The binder covers a surface of a Bacillaceae thioredoxin family protein where a helix lies alongside a strand. Tyrosine, leucine and isoleucine side chains form a hydrophobic patch there, bordered by polar and acidic residues.

Target sequence: MKQQLSYLILTSFLLTSGCWATEAVTNYPFENEEEQIITVLFSNNHTIQNESSFYDALLEFQQLYPDYDLPLTIVYEDERDIIQYFEITEFPTLLVIDGQTVELRIEGHHGKEDILNKLNSIVPQQM

Starting 90-residue minibinder: SEVERRIEKIKKKLEEAKKLEGEEKLELIKEIIDELLELIKDVGMEKKFSHDMKHLKKERKKLNEHNADDAIEYIDKAVRMLMVELKRQQ

Modelled complex:
């Protein structure tokens, strides 16, 4: 009885090890390349008036860093799988994703300058 | 450029629409939507903007005095999205 319980514990530990680190492969919703940085804006119609600061910050960021490519993708509120994957609880929310890693998360209403300052933090050497 | 002039024309018409009331406002909003849809098509962005184009067409069909400001807000968003994408491609 003790030996069978020991085998069950050891087997269960081996079966569960490492799986939580790889779950993103089956649920990661975008097809960006591993070395590509993308920008995702989560949008709904109820808070659309709060989105303009994000677009204005992105436009100014592009003017400041014209060689730094940040493709923009909009995710609408009916994309429940994507919203759940990133645990989005506020709209708008801006993510900057490098490969499959969220490097920047800006949740809720922000002013343009605040958003731009946060975007500038992802630029490694071009400040 | 011609694209930049079309965007500025749309932005100016949006500011005019905010100041209008009644049927003149609704007619100008419909004109703005038509111009924006044509611009998105002319710059080859129908696929990327398909969701926004569907929403713009829906707003155009149901447009009335009670939802005119909502339509203006959605146009403003679509213009800003287009500006971001066009700037990135330069």
């Amino acid at each position: 009885m003790k030996q069978q319980l020991s085998y069950l514990i050891l087997t269960s530990f081996l079966l569960t090890s490492g799986c939580w680190a790889t779950e993103a492969v089956t649920n990661y919703p975008f097809e960006n390349e591993e070395e590509q940085i993308i920008t995702v804006l989560f949008s709904n119609n109820h808070t659309i008036q709060n989105e303009s600061s994000f677009y204005d910050a992105l436009l100014e960021f592009q003017q400041l860093y014209p060689d730094y490519d940040l493709p923009l993708t909009i995710v609408y509120e009916d994309e429940r799988d994507i919203i759940q994957y990133f645990e989005i609880t506020e709209f708008p929310t801006l993510l900057v994703i490098d490969g499959q890693t969220v490097e920047l998360r800006i949740e809720g209403h922000h002013g343009k300058e605040d958003i731009l300052n946060k975007l500038n933090s992802i630029v490694p050497q071009q400040m | 450029s011609e694209v930049e002039r079309r965007i500025e024309k749309i932005k100016k018409k949006l500011e005019e629409a905010k100041k209008l009331e009644g049927e003149e406002k609704l007619e100008l909003i419909k004109e703005i939507i038509d111009e924006l849809l044509e611009l998105i098509k002319d710059v080859g962005m129908e696929k990327k903007f398909s969701h926004d184009m569907k929403h713009l067409k829906k707003e155009r069909k149901k447009l009335n005095e009670h939802n005119a400001d909502d339509a203006i807000e959605y146009i403003d968003k679509a213009v800003r999205m287009l500006m971001v994408e066009l700037k990135r491609q330069q």

All structures and outcomes here are computed predictions, not laboratory measurements. Binder helix 4 sets M81 and V84 on the patch, while its K77, R80 and R88 pair with target E51, D56 and D69. Helix 3 meets the target strand at L72 and Y76. Each design is built on the running best, and its edits carry forward only if it improves on it.

## Design 1: D52→L

Once D52→L is introduced, predicted binding becomes far weaker. The aspartate in helix 3 hydrogen-bonds to target Y76, which a leucine side chain cannot do. That loss may contribute, but the edited binder cannot be placed reliably on the target, so its new contacts are unknown.

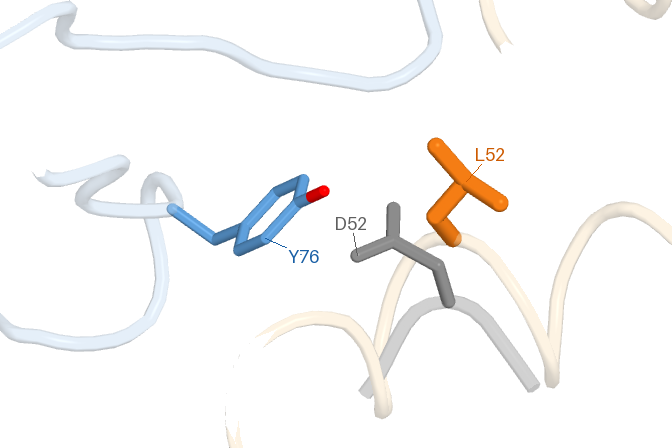
D52→L beside target Y76, with the old side chain gray, the new one orange and the target blue. These views use one predicted model apiece and draw its polar contacts as dashes; only those that persist from model to model count as bonds in the text.

## Design 2: V3→P

Within the binder, V3→P increases predicted affinity and is carried forward. Neither residue makes a stable target contact from this position early in helix 1, so the contacts do not explain the gain.

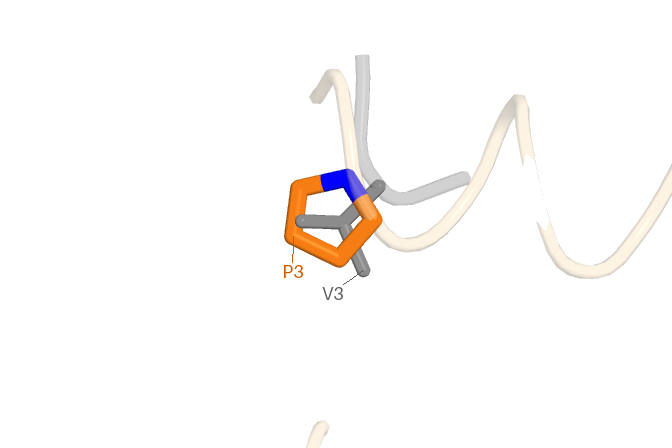
V3→P, with no target residue near enough to draw.

## Design 3: V84→I

V84→I likely makes binding neither tighter nor looser than in the running best, so valine stays. Isoleucine keeps this helix 4 position against target Y55, L59 and L72 and preserves its backbone hydrogen bond to Q62. The larger side chain also reaches target L58, without evident benefit.

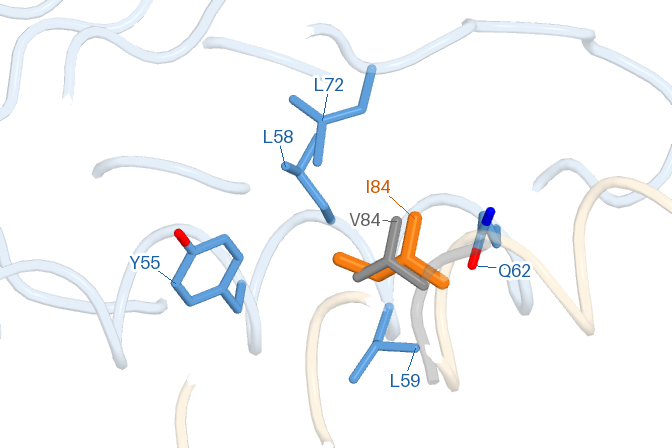
V84→I among target Y55, L58, L59, Q62 and L72.

## Design 4: M83→Q

As modelled, M83→Q is a large loss for binding. Both residues lie against target L59 from helix 4, and binder E73 even gains a hydrogen bond to target Q49. A polar amide may cover the leucine less effectively than methionine does.

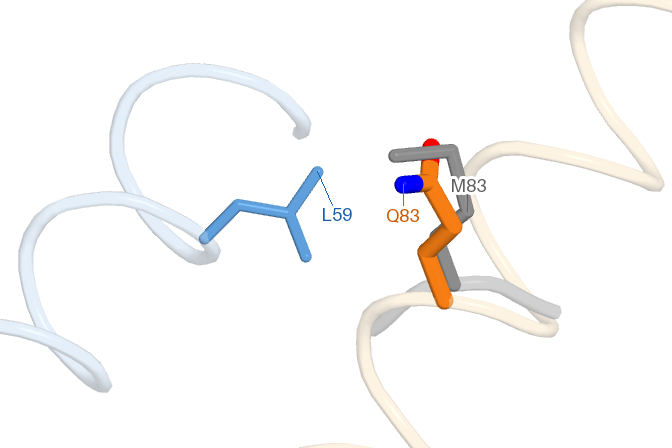
M83→Q beside target L59.

## Design 5: V84→L

With V84→L in place, the binder is predicted to bind more weakly. Leucine keeps the contacts with target L59, Q62 and L72 but trades Y55 for L58. Its branch lies farther from the backbone, which may fit the tyrosine less well.

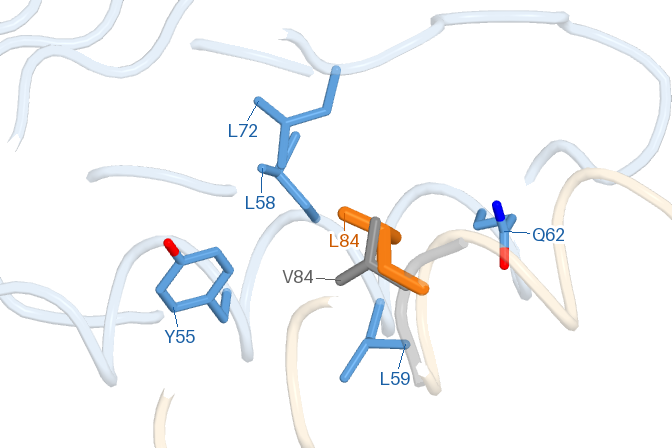
V84→L among target Y55, L58, L59, Q62 and L72.

## Design 6: H66→D

The H66→D edit sharply decreases the binder's computed affinity. This loop position has no persistent target contact before or after, yet binder V84 loses contact with target Y55. The new charge may act indirectly, by shifting how helix 4 sits.

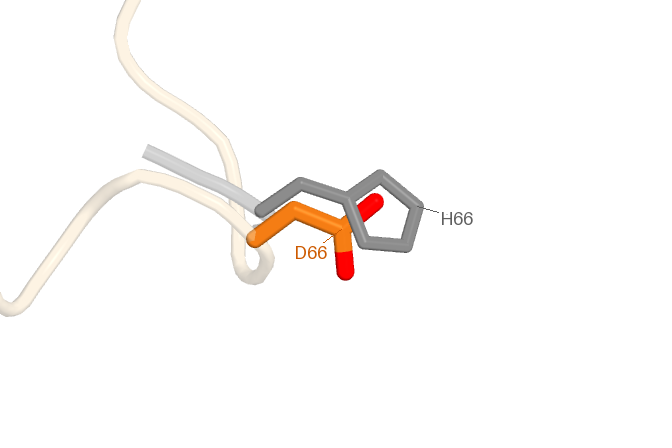
H66→D, with no target residue within drawing range.

## Design 7: H55→Y + M81→H

H55→Y + M81→H likely makes binding looser than in the running best. In helix 3, binder H55 only grazes target N45, whereas the tyrosine contacts Y76 and hydrogen-bonds to D78. Binder H81 keeps target I74 but leaves Y55 for L72, bonding to its backbone. Binder K48 and D52 lose their hydrogen bonds to the strand, and K77 loses target Y55, which may outweigh the additions.

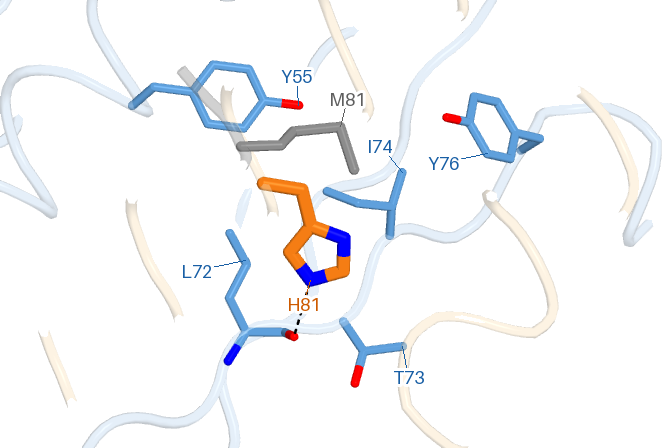
M81→H near target Y55, L72, T73, I74 and Y76.

## Design 8: H55→Y + V84→I

By prediction, H55→Y + V84→I is a gain for binding, and both edits are kept. Binder Y55, like the histidine, only brushes target N45, while I84 adds target L58 to the valine's contacts. Since V84→I alone changes little, the gain appears to need the tyrosine, by itself or with isoleucine, though its contacts do not show why.

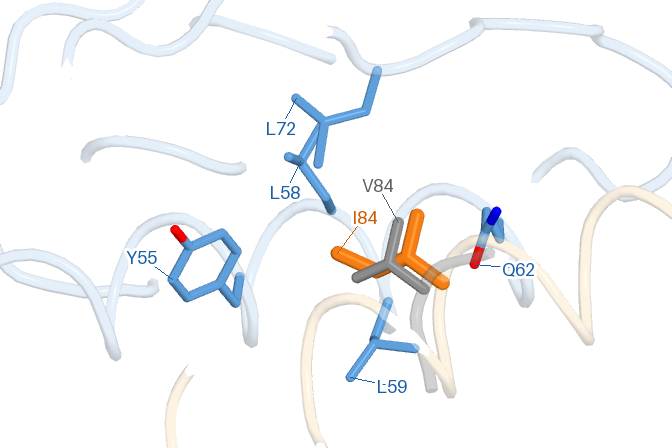
V84→I with target Y55, L58, L59, Q62 and L72.

## Design 9: N67→T + I84→V

Once N67→T + I84→V is introduced, modelled binding becomes far weaker. Binder loop position 67 has no lasting target contact in either form, and valine retains all of isoleucine's partners, including target L58. Binder K77 loses its salt bridge to target E51, a possible cause that cannot be assigned to either edit.

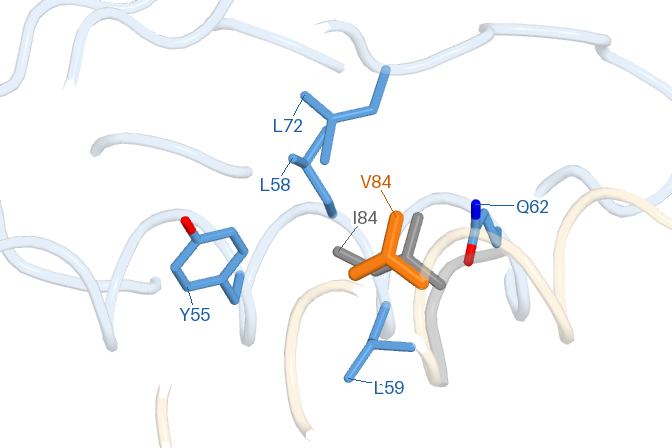
I84→V among target Y55, L58, L59, Q62 and L72.

## Design 10: D52→S + R88→P

Together, D52→S + R88→P greatly decreases predicted affinity. Serine scarcely reaches target Y76, losing the hydrogen bond, and proline gives up arginine's salt bridge to target D69 and contact with P71. Binder R80 also leaves target S52, although binder Y55 settles against target N45. Both lost polar links may matter, and proline may distort the end of helix 4.

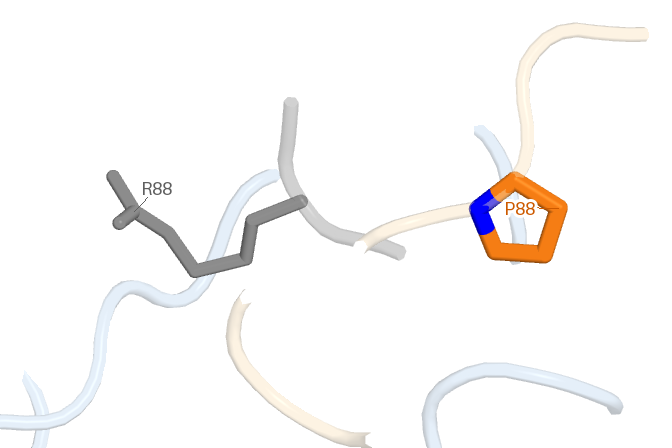
R88→P, with the old binder overlaid on the new pose and no target residue near enough to draw.

## Design 11: E73→D

E73→D likely makes binding tighter than in the running best, and it is retained. In helix 4, glutamate skims target I48 and Q49, while the shorter aspartate skims only I48. Such marginal contacts leave the improvement unexplained.

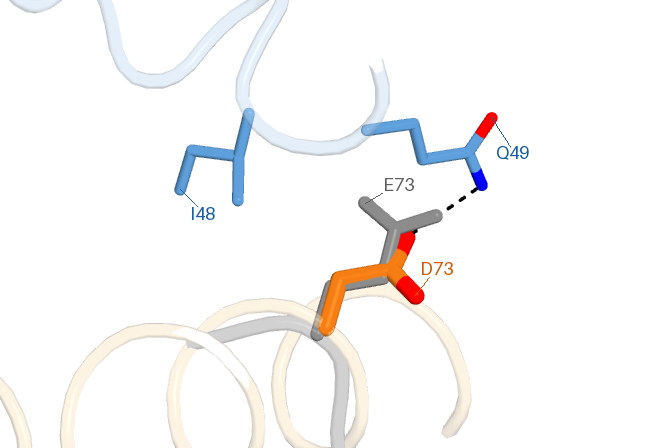
E73→D near target I48 and Q49.

## Design 12: K77→M + K87→H

As computed, K77→M + K87→H is a large loss for binding. Methionine keeps target I48 and Y55 and adds Y76, but forfeits lysine's hydrogen bond to S43 and salt bridge to E51. Near the end of helix 4, H87 rests on target Q62, which K87 only grazes. The lost polar bonds are a plausible cause, though neither edit is tested alone.

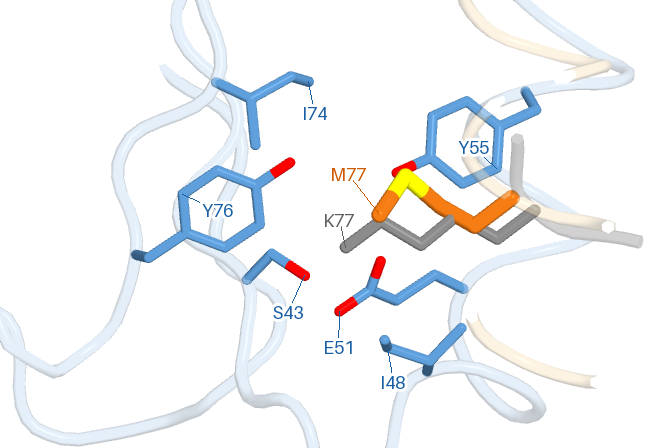
K77→M among target S43, I48, E51, Y55, I74 and Y76.

## Design 13: H51→N + I84→Y

With H51→N + I84→Y in place, the binder is expected to bind more weakly. Position 51 in helix 3 stays against target Y76. Binder Y84 adds packing against target Q62 and a hydrogen bond to the L70 backbone, but loses Y55. Binder D73 and Y74 also gain contacts with target I48 and N45, respectively. As with leucine at 84, losing the target tyrosine may be costly.

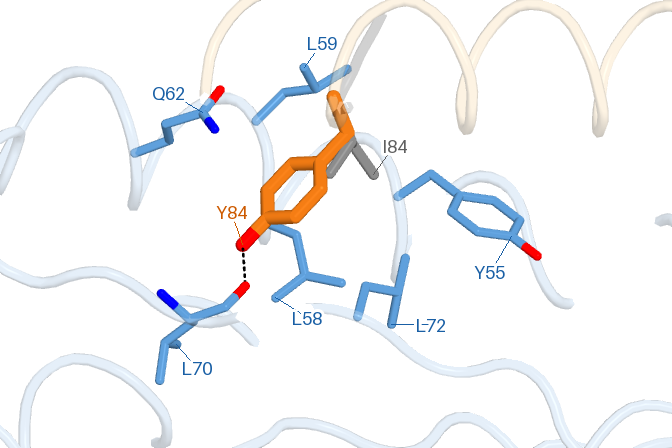
I84→Y among target Y55, L58, L59, Q62, L70 and L72.

## Design 14: M83→R + K87→N

Within the binder, M83→R + K87→N increases predicted affinity, and both edits carry forward. Arginine preserves the contact with target L59, perhaps because its aliphatic stem mimics methionine better than glutamine does. Asparagine replaces lysine's glancing contacts with packing and a hydrogen bond to target Q62. Either edit could supply the gain.

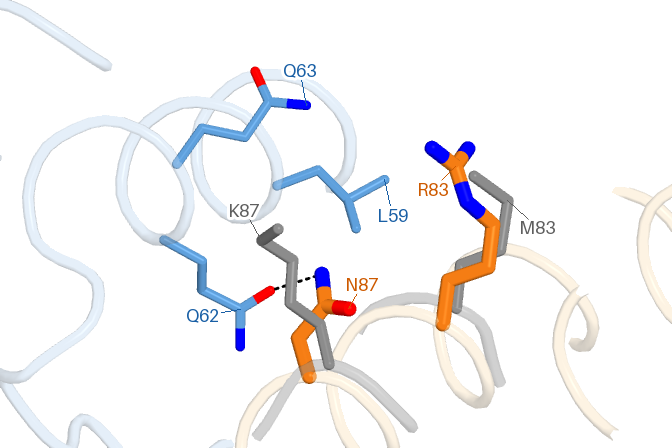
M83→R + K87→N beside target L59, Q62 and Q63.

## Design 15: M81→K + N87→K

M81→K + N87→K likely makes binding far looser than in the running best. Binder K81 leaves target Y55 and bonds to the L72 backbone, while binder K48 loses its own bond there. Binder K87 exchanges asparagine's hydrogen bond to target Q62 for contact with L59. Both that loss and a charge on the hydrophobic patch may contribute.

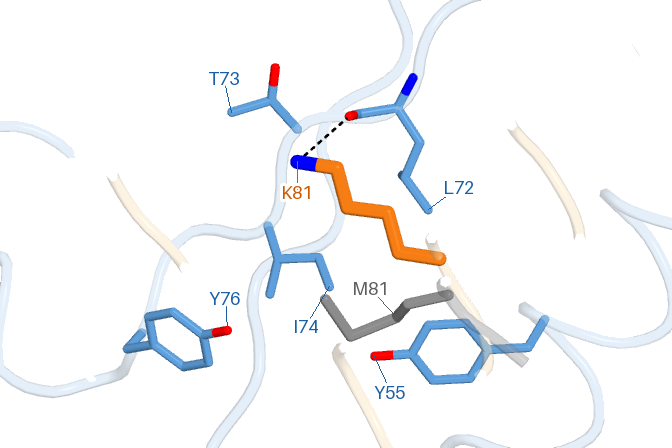
M81→K near target Y55, L72, T73, I74 and Y76.

## Design 16: A78→S + M81→H

As modelled, A78→S + M81→H is about neutral for binding and is not kept. Position 78 in helix 4 makes no stable target contact either way, and histidine here retains methionine's partners, target Y55 and I74. Binder K77 switches its hydrogen bond from target S43 to Y76. Binder K48 and D52 lose their strand bonds, suggesting these are not always essential.

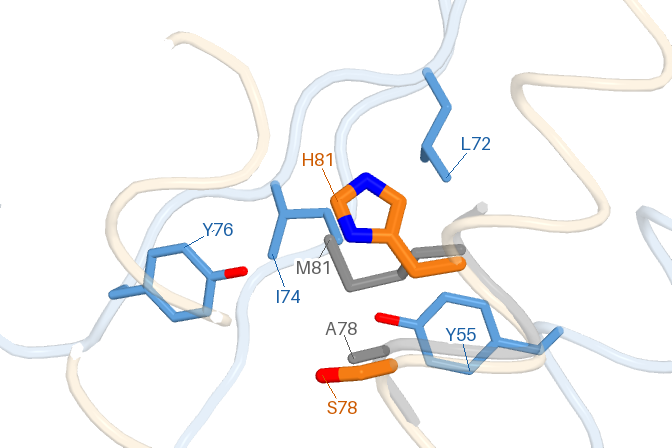
A78→S + M81→H with target Y55, L72, I74 and Y76.

## Design 17: M81→Y

Once M81→Y is introduced, predicted binding is neither tighter nor weaker, so methionine stays. Tyrosine keeps target I74 and trades Y55 for L72. Binder K77 bonds to target Y76 instead of S43 and E51, and binder R80 gains target S52. These exchanges may roughly cancel.

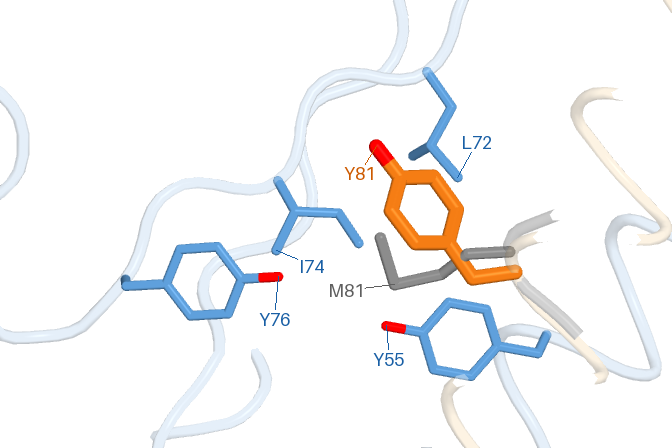
M81→Y near target Y55, L72, I74 and Y76.

## Design 18: Y74→M + R88→L

Together, Y74→M + R88→L decreases computed affinity. In helix 4, methionine keeps tyrosine's contact with target I48. Leucine still meets target P71 but cannot pair with D69, and binder K48 loses its bond to the target L72 backbone. The missing polar links may explain the decline.

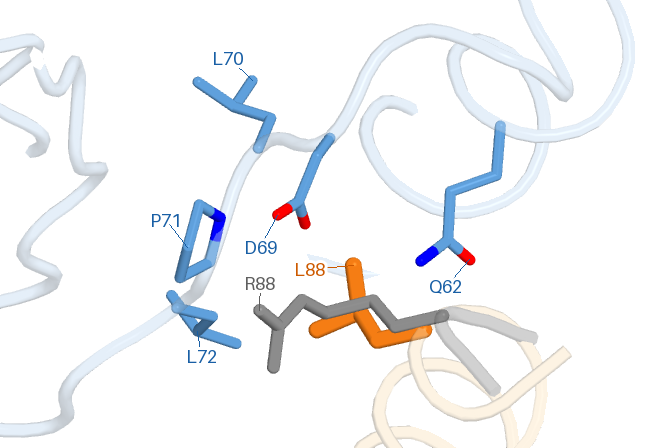
R88→L near target Q62, D69, L70, P71 and L72.

## The resulting interface

The overall best is design 14, which carries V3→P + H55→Y + E73→D + M83→R + V84→I + K87→N. It is predicted to bind far better than the start, through a confidently modelled interface.

Final sequence: SEPERRIEKIKKKLEEAKKLEGEEKLELIKEIIDELLELIKDVGMEKKFSHDMKYLKKERKKLNEHNADDAIDYIDKAVRMLRIELNRQQ

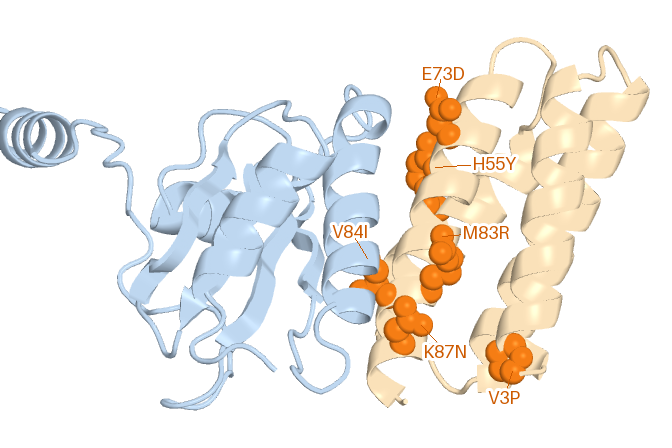
The final complex, with the target pale blue, the binder pale orange and side chains that differ from the start as orange spheres.

The predictions favor a helix with uncharged side chains over the target's hydrophobic patch. Binder position 84 suits a compact, β-branched residue that reaches target Y55, L59 and L72, such as isoleucine or valine rather than leucine or tyrosine. Position 81 takes methionine or tyrosine against target I74, with mixed results for histidine. Position 83 suits a long chain over target L59, methionine or arginine rather than glutamine.

Around the patch, the favored binder sets basic K77, R80 and R88 against target E51, D56 and D69, N87 against target Q62, and Y74 against target I48. Binder K48, H51 and D52 line the target strand. Binder P3, Y55 and D73 are also favored despite little or no direct contact. The predictions discourage leucine at 52 and aspartate at 66 and, on the evidence of paired edits only, lysine at 81 or removal of the charge at 77 or 88.